The target was the manganese transport regulator from the Microgenomates group.

Target sequence: MKKKLSEPNEDYLERICELLDSKSYARVTDIAEELRVKPASVTAMLHKLENDGYVIREAYRGFSLTKEGSSVGKKIQKRHEILTRFLTFLKVDPKVVAEDIDGLEHHLSDQTLIKLENFLNQMAVK

Starting antibody Fv, with each chain numbered sequentially: VH: EVQLVESGGGLVKPGGSLKLSCAASGFTLEDYYNSWVRQSPEKRLEWVAEVIPEDDMTYYPDTLTGRFTISRDNAKNTLYLEMTSLRSEDTAMYYCASIGKSDQYWGQGTLVTVSA VL: DIVMTQSPSSLAVSVGEKVTMSCRSSQSLVTYNPSRNLLAWFQQKPGQSPKMLIYWASKRFSGVPDRFTGSGSGTDFTLTISSVQAEDLAVYYCKQEYSNFTFGGGTKLEIK

The predicted pose of the binder on its target:
Amino acid sequence: MKKKLSEPNEDYLERICELLDSKSYARVTDIAEELRVKPASVTAMLHKLENDGYVIREAYRGFSLTKEGSSVGKKIQKRHEILTRFLTFLKVDPKVVAEDIDGLEHHLSDQTLIKLENFLNQMAVK
Amino acid sequence: EVQLVESGGGLVKPGGSLKLSCAASGFTLEDYYNSWVRQSPEKRLEWVAEVIPEDDMTYYPDTLTGRFTISRDNAKNTLYLEMTSLRSEDTAMYYCASIGKSDQYWGQGTLVTVSA
Amino acid sequence: DIVMTQSPSSLAVSVGEKVTMSCRSSQSLVTYNPSRNLLAWFQQKPGQSPKMLIYWASKRFSGVPDRFTGSGSGTDFTLTISSVQAEDLAVYYCKQEYSNFTFGGGTKLEIK
């Protein structure tokens, strides 16, 4: 049975996934900058995520993900991509798109997002 | 020249305390992952403690939590290991290490003997 | 804690020979990246401190000769020295770096 994660936990895992795509591992300062939170808050959350089995503290390198943590992070990334396509399709201003996605990506059901993606694919939106 | 030098080892009775020092020269400890690794008389290696750069978080194996404390004095460029409630199984050579992306520095070790 | 088991406990070879030694972990060391396994190899020459040779199971630390090759994944790992040199006389330790870092018992390499 999978444990349901809070929005802050999911945000952290998403950002770590993004950092790992470009840097091999994530540092506290990288995450703090991207989430606009204090480094001490990042450190506390990483410790919690490590204890919960989502994050790995790699020796002398920084932080990376378990398979489980990556699965969660990539799920949120996919939701982010779908919502970006949708709001862009509606011609929402890019700054507003970024703000609205932060609020939406954690709240929509999987069913809604699947249907939204199917709709966008039928419309051939890029 | 780059150097790590441990000191503070010696003979101590069970239940006693000891504070080890590791002085660094030629590089800045704060930029590295700093750790203590010990080696028993039977030559078994055991990771003892680590402090990471940037946020100074410290980590310990569960069996040593509460007994050992790692700390770093950035002004003195010195790493410490404070050990309490010492037991005979804590007898070992204690090495400090600083590990970065492409370099690693190790001290020569300081011997701690816990004996009645 | 993750238990690391090394074999053999010792071996002796002549200069120029190939050496292979094994390390097994009690649980998988793989991360989100299937090719990244958190296993390191350390060398300790007589009278010296340890030093890291290999990390991520197969990546040589800077300055390590290419005769040292790490391989394996999951729970089974191998260190190979393709052509042993006299200065390779040492004890070799594996270390898992996944959780609460633990070392294996070591493999002593002797030169005939």

The structures and binding effects described here, however plausible, were computed rather than measured.

## Trial 1: light R36N/Y55W

Light R36, in CDR-L1, formed a salt bridge with target E58 and a hydrogen bond to the backbone of target S24. Light Y55, in the framework, lay against target Y60 and R61. In the prediction, R36N/Y55W appeared highly detrimental to binding, so the starting design remained the parent, the best design so far. No reliable binding orientation emerged. Asparagine could not have kept the salt bridge, but either mutation may have caused the loss.

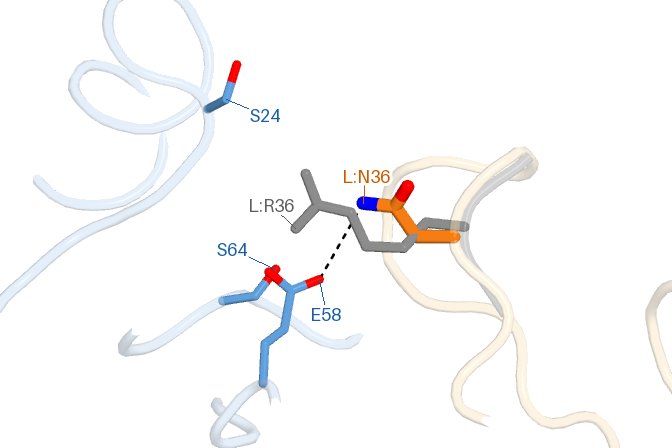
Light R36N near target S24, E58 and S64, with the old side chain gray, the new one orange and target residues blue. Each close-up shows one of several predicted models, with close polar atoms joined by dashes; the text goes by what most predictions agree on, which may be fewer bonds.

## Trial 2: light L38N/F101H

Light L38 rested on target I56 and E58, and light F101 on target R57 and A59. According to the structural model, L38N/F101H decreased binding. Light H101 made a hydrogen bond to target R57, but light N38 only grazed its neighbors. Both positions lost nonpolar packing, which the new contacts probably did not repay.

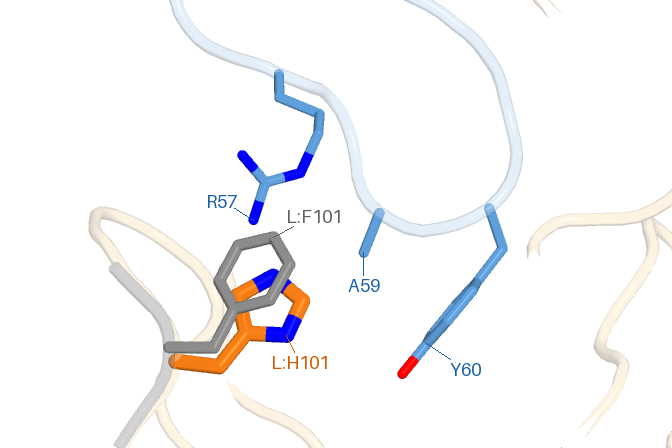
Light F101H beside target R57, A59 and Y60.

## Trial 3: heavy Y33V

Heavy Y33, in CDR-H1, pressed against target Y60 and R61 and hydrogen-bonded to the target backbone at R61 and G62. Compared with the parent, Y33V produced looser predicted binding. Of those contacts, valine kept only the one with Y60, suggesting that the site needed tyrosine's reach and hydroxyl group.

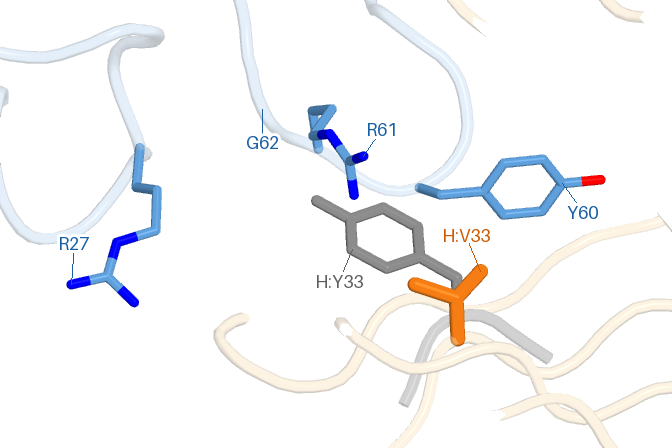
Heavy Y33V with target R27, Y60, R61 and G62.

## Trial 4: light Y32V/R36H

Light Y32, in CDR-L1, nestled against target L20, S64 and L65 and shared a backbone hydrogen bond with L65. Light R36 held target S24 and E58. Y32V/R36H was predicted to be detrimental to binding. Valine touched target L65 and S70 but lost L20, S64 and the backbone bond. Histidine still reached both of arginine's partners, with a hydrogen bond replacing the salt bridge. Either change could have contributed.

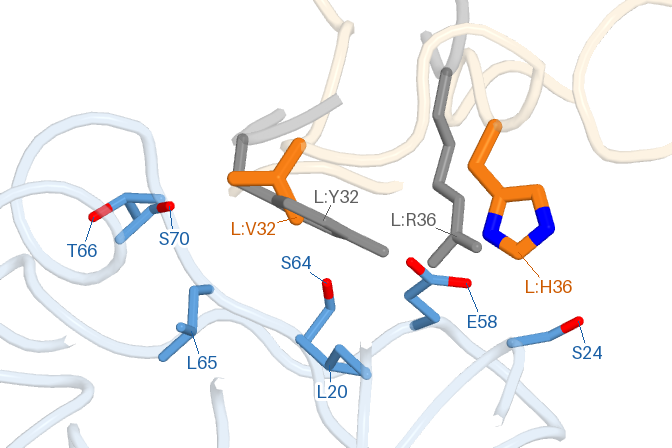
Light Y32V/R36H among target L20, S24, E58, S64, L65 and S70.

## Trial 5: light Y32R

Here light Y32, whose ring covered target L20, S64 and L65, was mutated alone. The modelled interface after Y32R was plausibly much less stable. The complex could not be placed with confidence, so the new contacts were unknown. A flexible, charged side chain was probably a poor partner for two leucines.

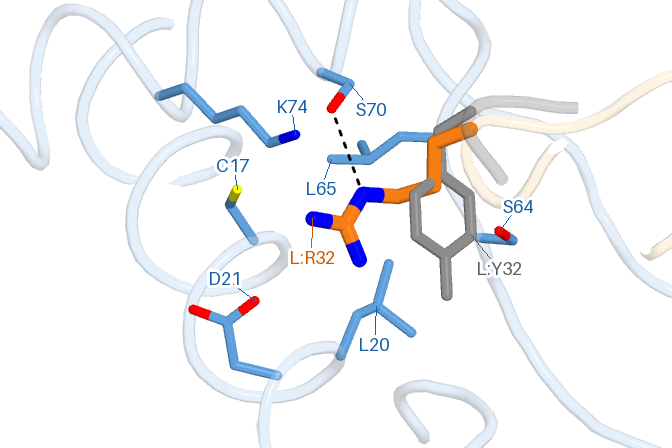
Light Y32R and the target surface around L20, D21, S64 and L65.

## Trial 6: heavy I52D

Heavy I52, in CDR-H2, made only glancing contact with target R57. I52D appeared beneficial to predicted binding and was carried into the new parent. The aspartate formed a salt bridge with target R27, and heavy Y33 gained a hydrogen bond to the same arginine. With two target arginines nearby, a negative charge likely served better than an underused hydrophobic group.

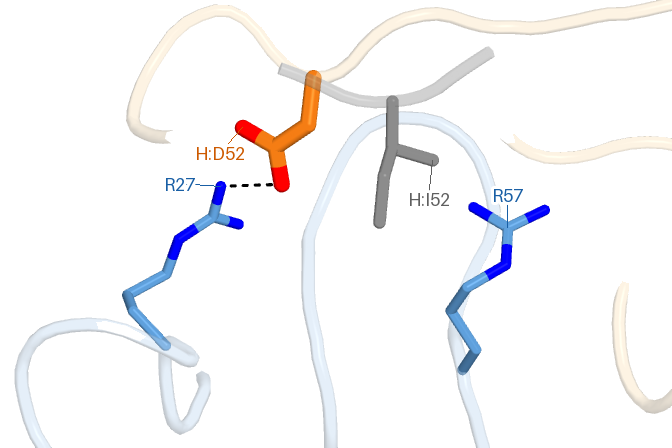
Heavy I52D with target R27 and R57.

## Trial 7: light Y55K/Y98F

In the new parent, light Y55 leaned on target R61, and light Y98, in CDR-L3, on target I56. According to the model, Y55K/Y98F sharply decreased binding. No dependable structure resulted. Lysine may have been repelled by target R61, although the effect of removing the hydroxyl from light Y98 was not tested separately.

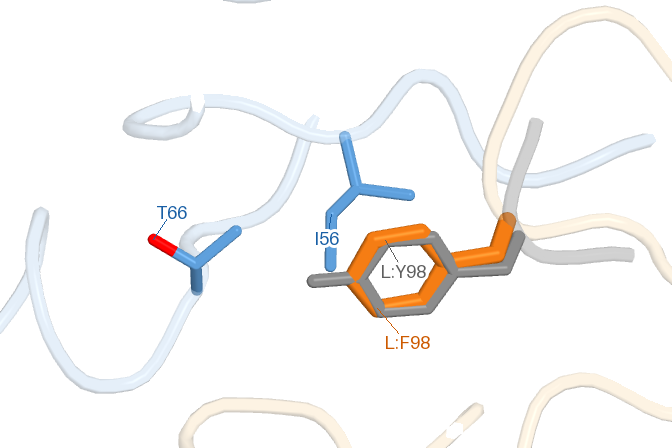
Light Y98F next to target I56 and T66.

## Trial 8: light T31M/R36Y

Within CDR-L1, light T31 touched target I56, while light R36 linked target S24 and E58. T31M/R36Y produced far looser computed binding than the parent. There was no trustworthy arrangement to inspect. Losing arginine's charge and crowding the loop with a longer methionine were both possible causes.

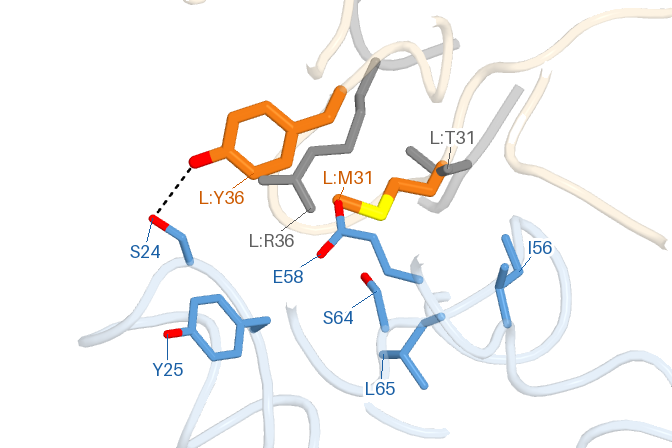
Light T31M/R36Y near target S24, Y25, I56 and E58.

## Trial 9: light Y32S/Y98L

Two rings were replaced: light Y32, over target L20, S64 and L65, and light Y98, over target I56. Applied to this binder, Y32S/Y98L was predicted to be strongly detrimental. Serine kept the backbone bond to target L65 and added another hydrogen bond, but no longer reached L20 or S64. Leucine still met target I56, while heavy Y33 lost its packing against target R61. Hydrogen bonding apparently could not replace the lost packing, though the two mutations' shares were unresolved.

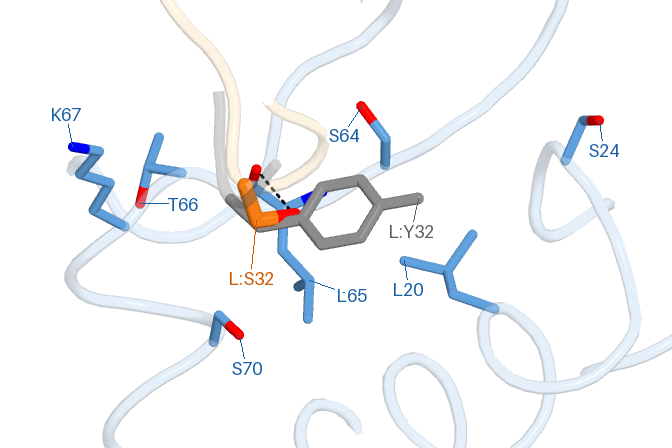
Light Y32S with target L20, S64, L65 and their neighbors.

## Trial 10: light S99R/F101Y

In CDR-L3, light S99 had no lasting contact with the target, and light F101 lay on target R57 and A59. The computed interface after S99R/F101Y was plausibly more stable, and both mutations joined heavy I52D in the parent. Light R99 reached target N51, packing against it and hydrogen-bonding both to it and to the backbone of target E50. Light Y101 kept the ring contacts and added hydrogen bonds to the side chain and backbone of target R57. Elsewhere, heavy E50 gained a bond to the backbone of target Y60. The pair probably helped by adding polar contacts without giving up packing.

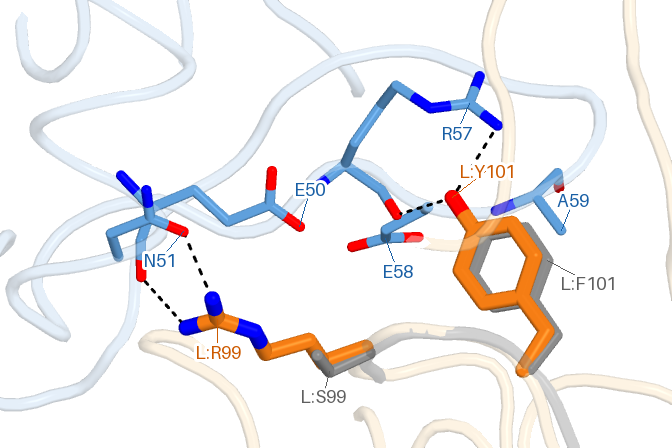
Light S99R/F101Y with target E50, N51, R57 and A59.

## Trial 11: heavy P53A/light E97Q

Heavy P53 did not consistently touch the target, whereas light E97, in CDR-L3, contacted target A59 and formed a salt bridge with target R61. In the model, P53A/E97Q appeared inconsequential for binding, and the parent was kept. Alanine stayed out of contact. Glutamine lost the salt bridge but gained a backbone hydrogen bond with target A59, so gains and losses may have balanced.

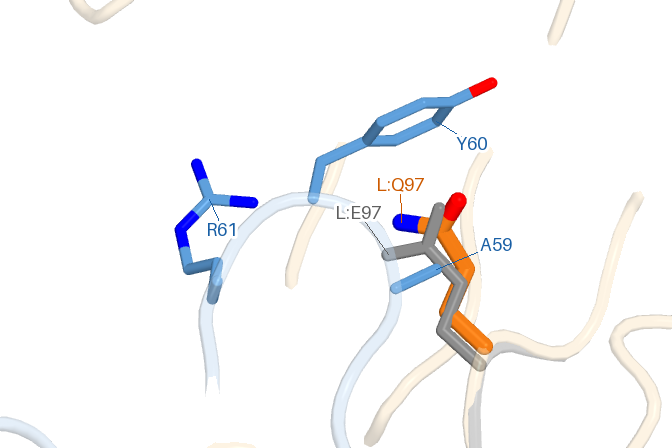
Light E97Q beside target A59, Y60 and R61.

## Trial 12: light L38D/Y101F

Light L38 sat against target I56 and E58, and light Y101 hydrogen-bonded to target R57 while covering R57 and A59. According to the structural model, L38D/Y101F greatly decreased binding. The aspartate put a negative charge near target E58, and phenylalanine kept the packing but lost the hydrogen bonds. Light R99 also lost its bond to target E50. Repulsion and missing hydrogen bonds probably acted together.

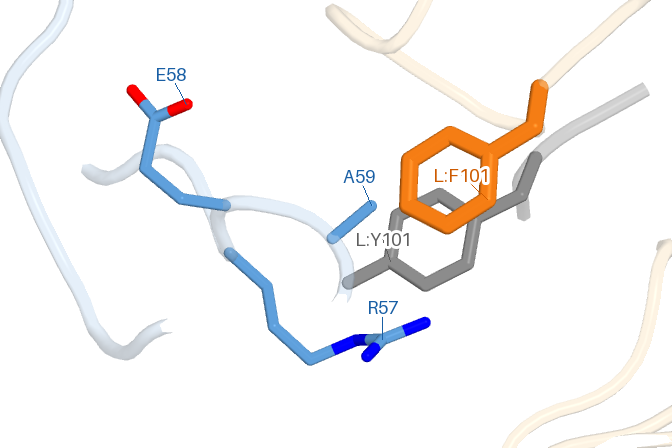
Light Y101F with target R57, E58 and A59.

## Trial 13: light E97Q

Light E97, the partner of target A59 and R61, was now mutated by itself. Compared with the parent, E97Q produced roughly equivalent predicted binding and was not adopted. As in trial 11, the backbone bond to target A59 formed, heavy S35 bonded to target Y60, and heavy D52 paired with target R57. These gains seemingly offset the losses, which included the salt bridges from light E97 to target R61 and from light R36 to target E58.

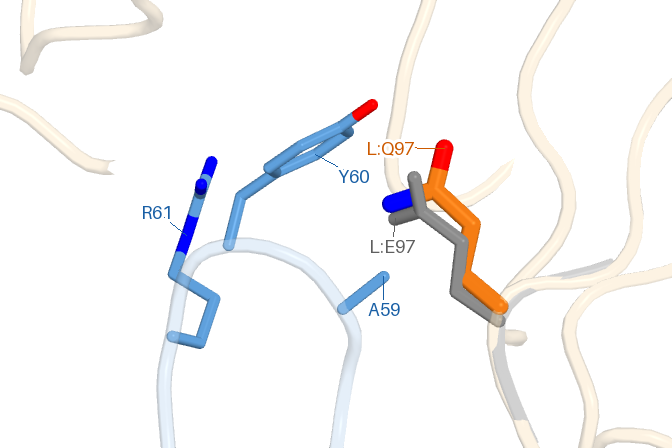
Light E97Q and target A59, Y60 and R61.

## Trial 14: light R36G

This mutation removed the light R36 side chain, which bonded to target E58 and the backbone of target S24. R36G was predicted to be severely detrimental to binding. Glycine made no persistent contact, and heavy Y33 lost its hold on target R27 and R61. Since the E58 salt bridge had vanished at no net cost in trial 13, the damage probably also involved the S24 contact, a more flexible loop or a shift across the interface.

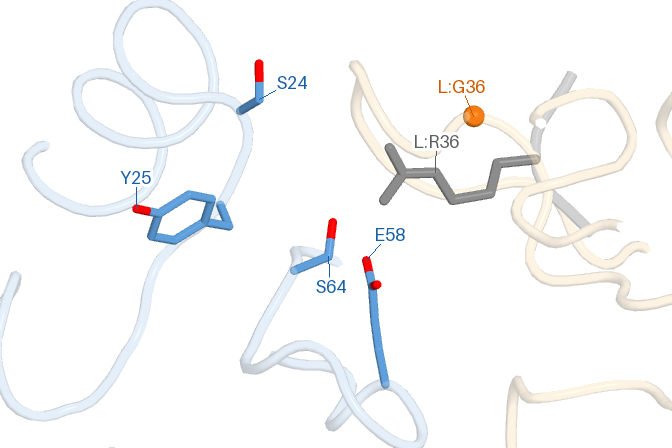
Light R36G near target S24, Y25, E58 and S64.

## Trial 15: light S35E

Light S35, although next to light R36, had no regular partner on the target. The modelled interface after S35E was plausibly as stable as before, and the parent stayed. Glutamate found no partner either, which likely explained why its charge mattered little.

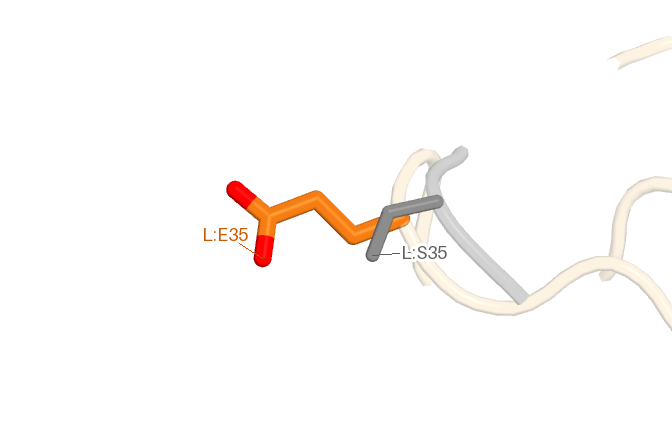
Light S35E, with no target residue close enough to draw.

## Trial 16: heavy E30G

Heavy E30, in CDR-H1, made no sustained contact with the target. E30G appeared inconsequential for predicted binding and was not retained. Glycine likewise stayed clear, and new contacts between light E97 and target Y60 brought no evident benefit. The position probably lay outside the working interface.

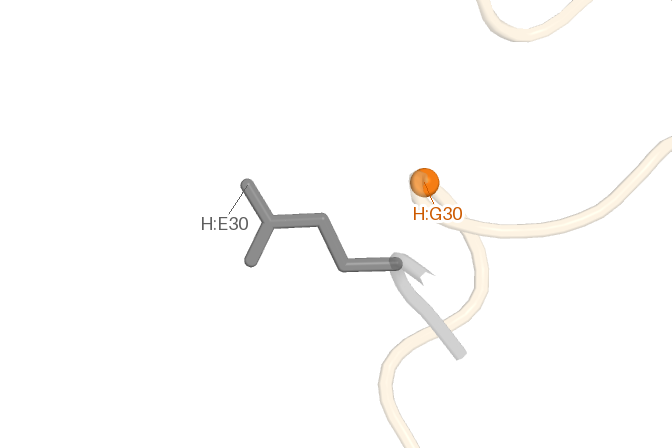
Heavy E30G, with no target residue within drawing distance.

## What the predictions favored

The best design carried heavy I52D and light S99R/F101Y. It was predicted to bind far better than the starting antibody, with moderate confidence in its interface.

Final sequence: VH: EVQLVESGGGLVKPGGSLKLSCAASGFTLEDYYNSWVRQSPEKRLEWVAEVDPEDDMTYYPDTLTGRFTISRDNAKNTLYLEMTSLRSEDTAMYYCASIGKSDQYWGQGTLVTVSA VL: DIVMTQSPSSLAVSVGEKVTMSCRSSQSLVTYNPSRNLLAWFQQKPGQSPKMLIYWASKRFSGVPDRFTGSGSGTDFTLTISSVQAEDLAVYYCKQEYRNYTFGGGTKLEIK

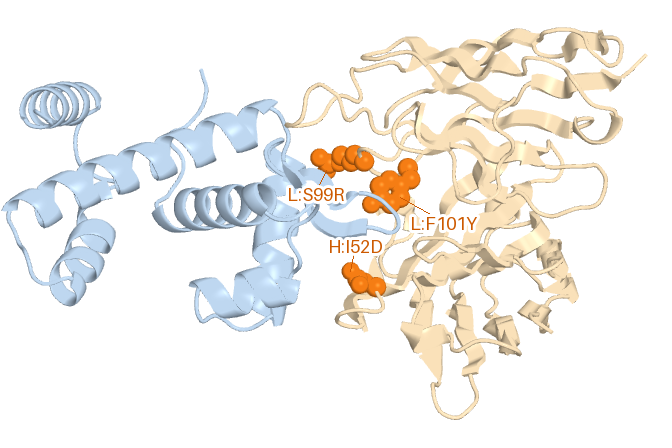
The whole final complex, with the target pale blue, the binder pale orange, and heavy I52D and light S99R/F101Y as orange spheres.

The interface centered on the target stretch from I56 to R61. Single mutations gave the clearest support to three original side chains: a tyrosine at heavy 33 to reach target Y60 and R61, a tyrosine at light 32 to cover target L20 and L65, and an arginine at light 36 to span target S24 and E58. Paired mutations suggested, less firmly, keeping leucine at light 38 and tyrosines at light 55 and 98.

Around that core, the predictions favored adding polar contacts while preserving packing. Aspartate suited heavy 52, near target R27 and R57, although its salt bridge was not a steady feature of the final model. Arginine at light 99 and tyrosine at light 101 were favored as a pair, bonding to target E50, N51 and R57.

Mutations at heavy 30, heavy 53 and light 35 made little predicted difference, and light 97 accepted either glutamate or glutamine. The predictions argued against shrinking the contact tyrosines, replacing light R36, putting a charge against the target's leucine patch, or placing like charges beside target E58 and possibly R61.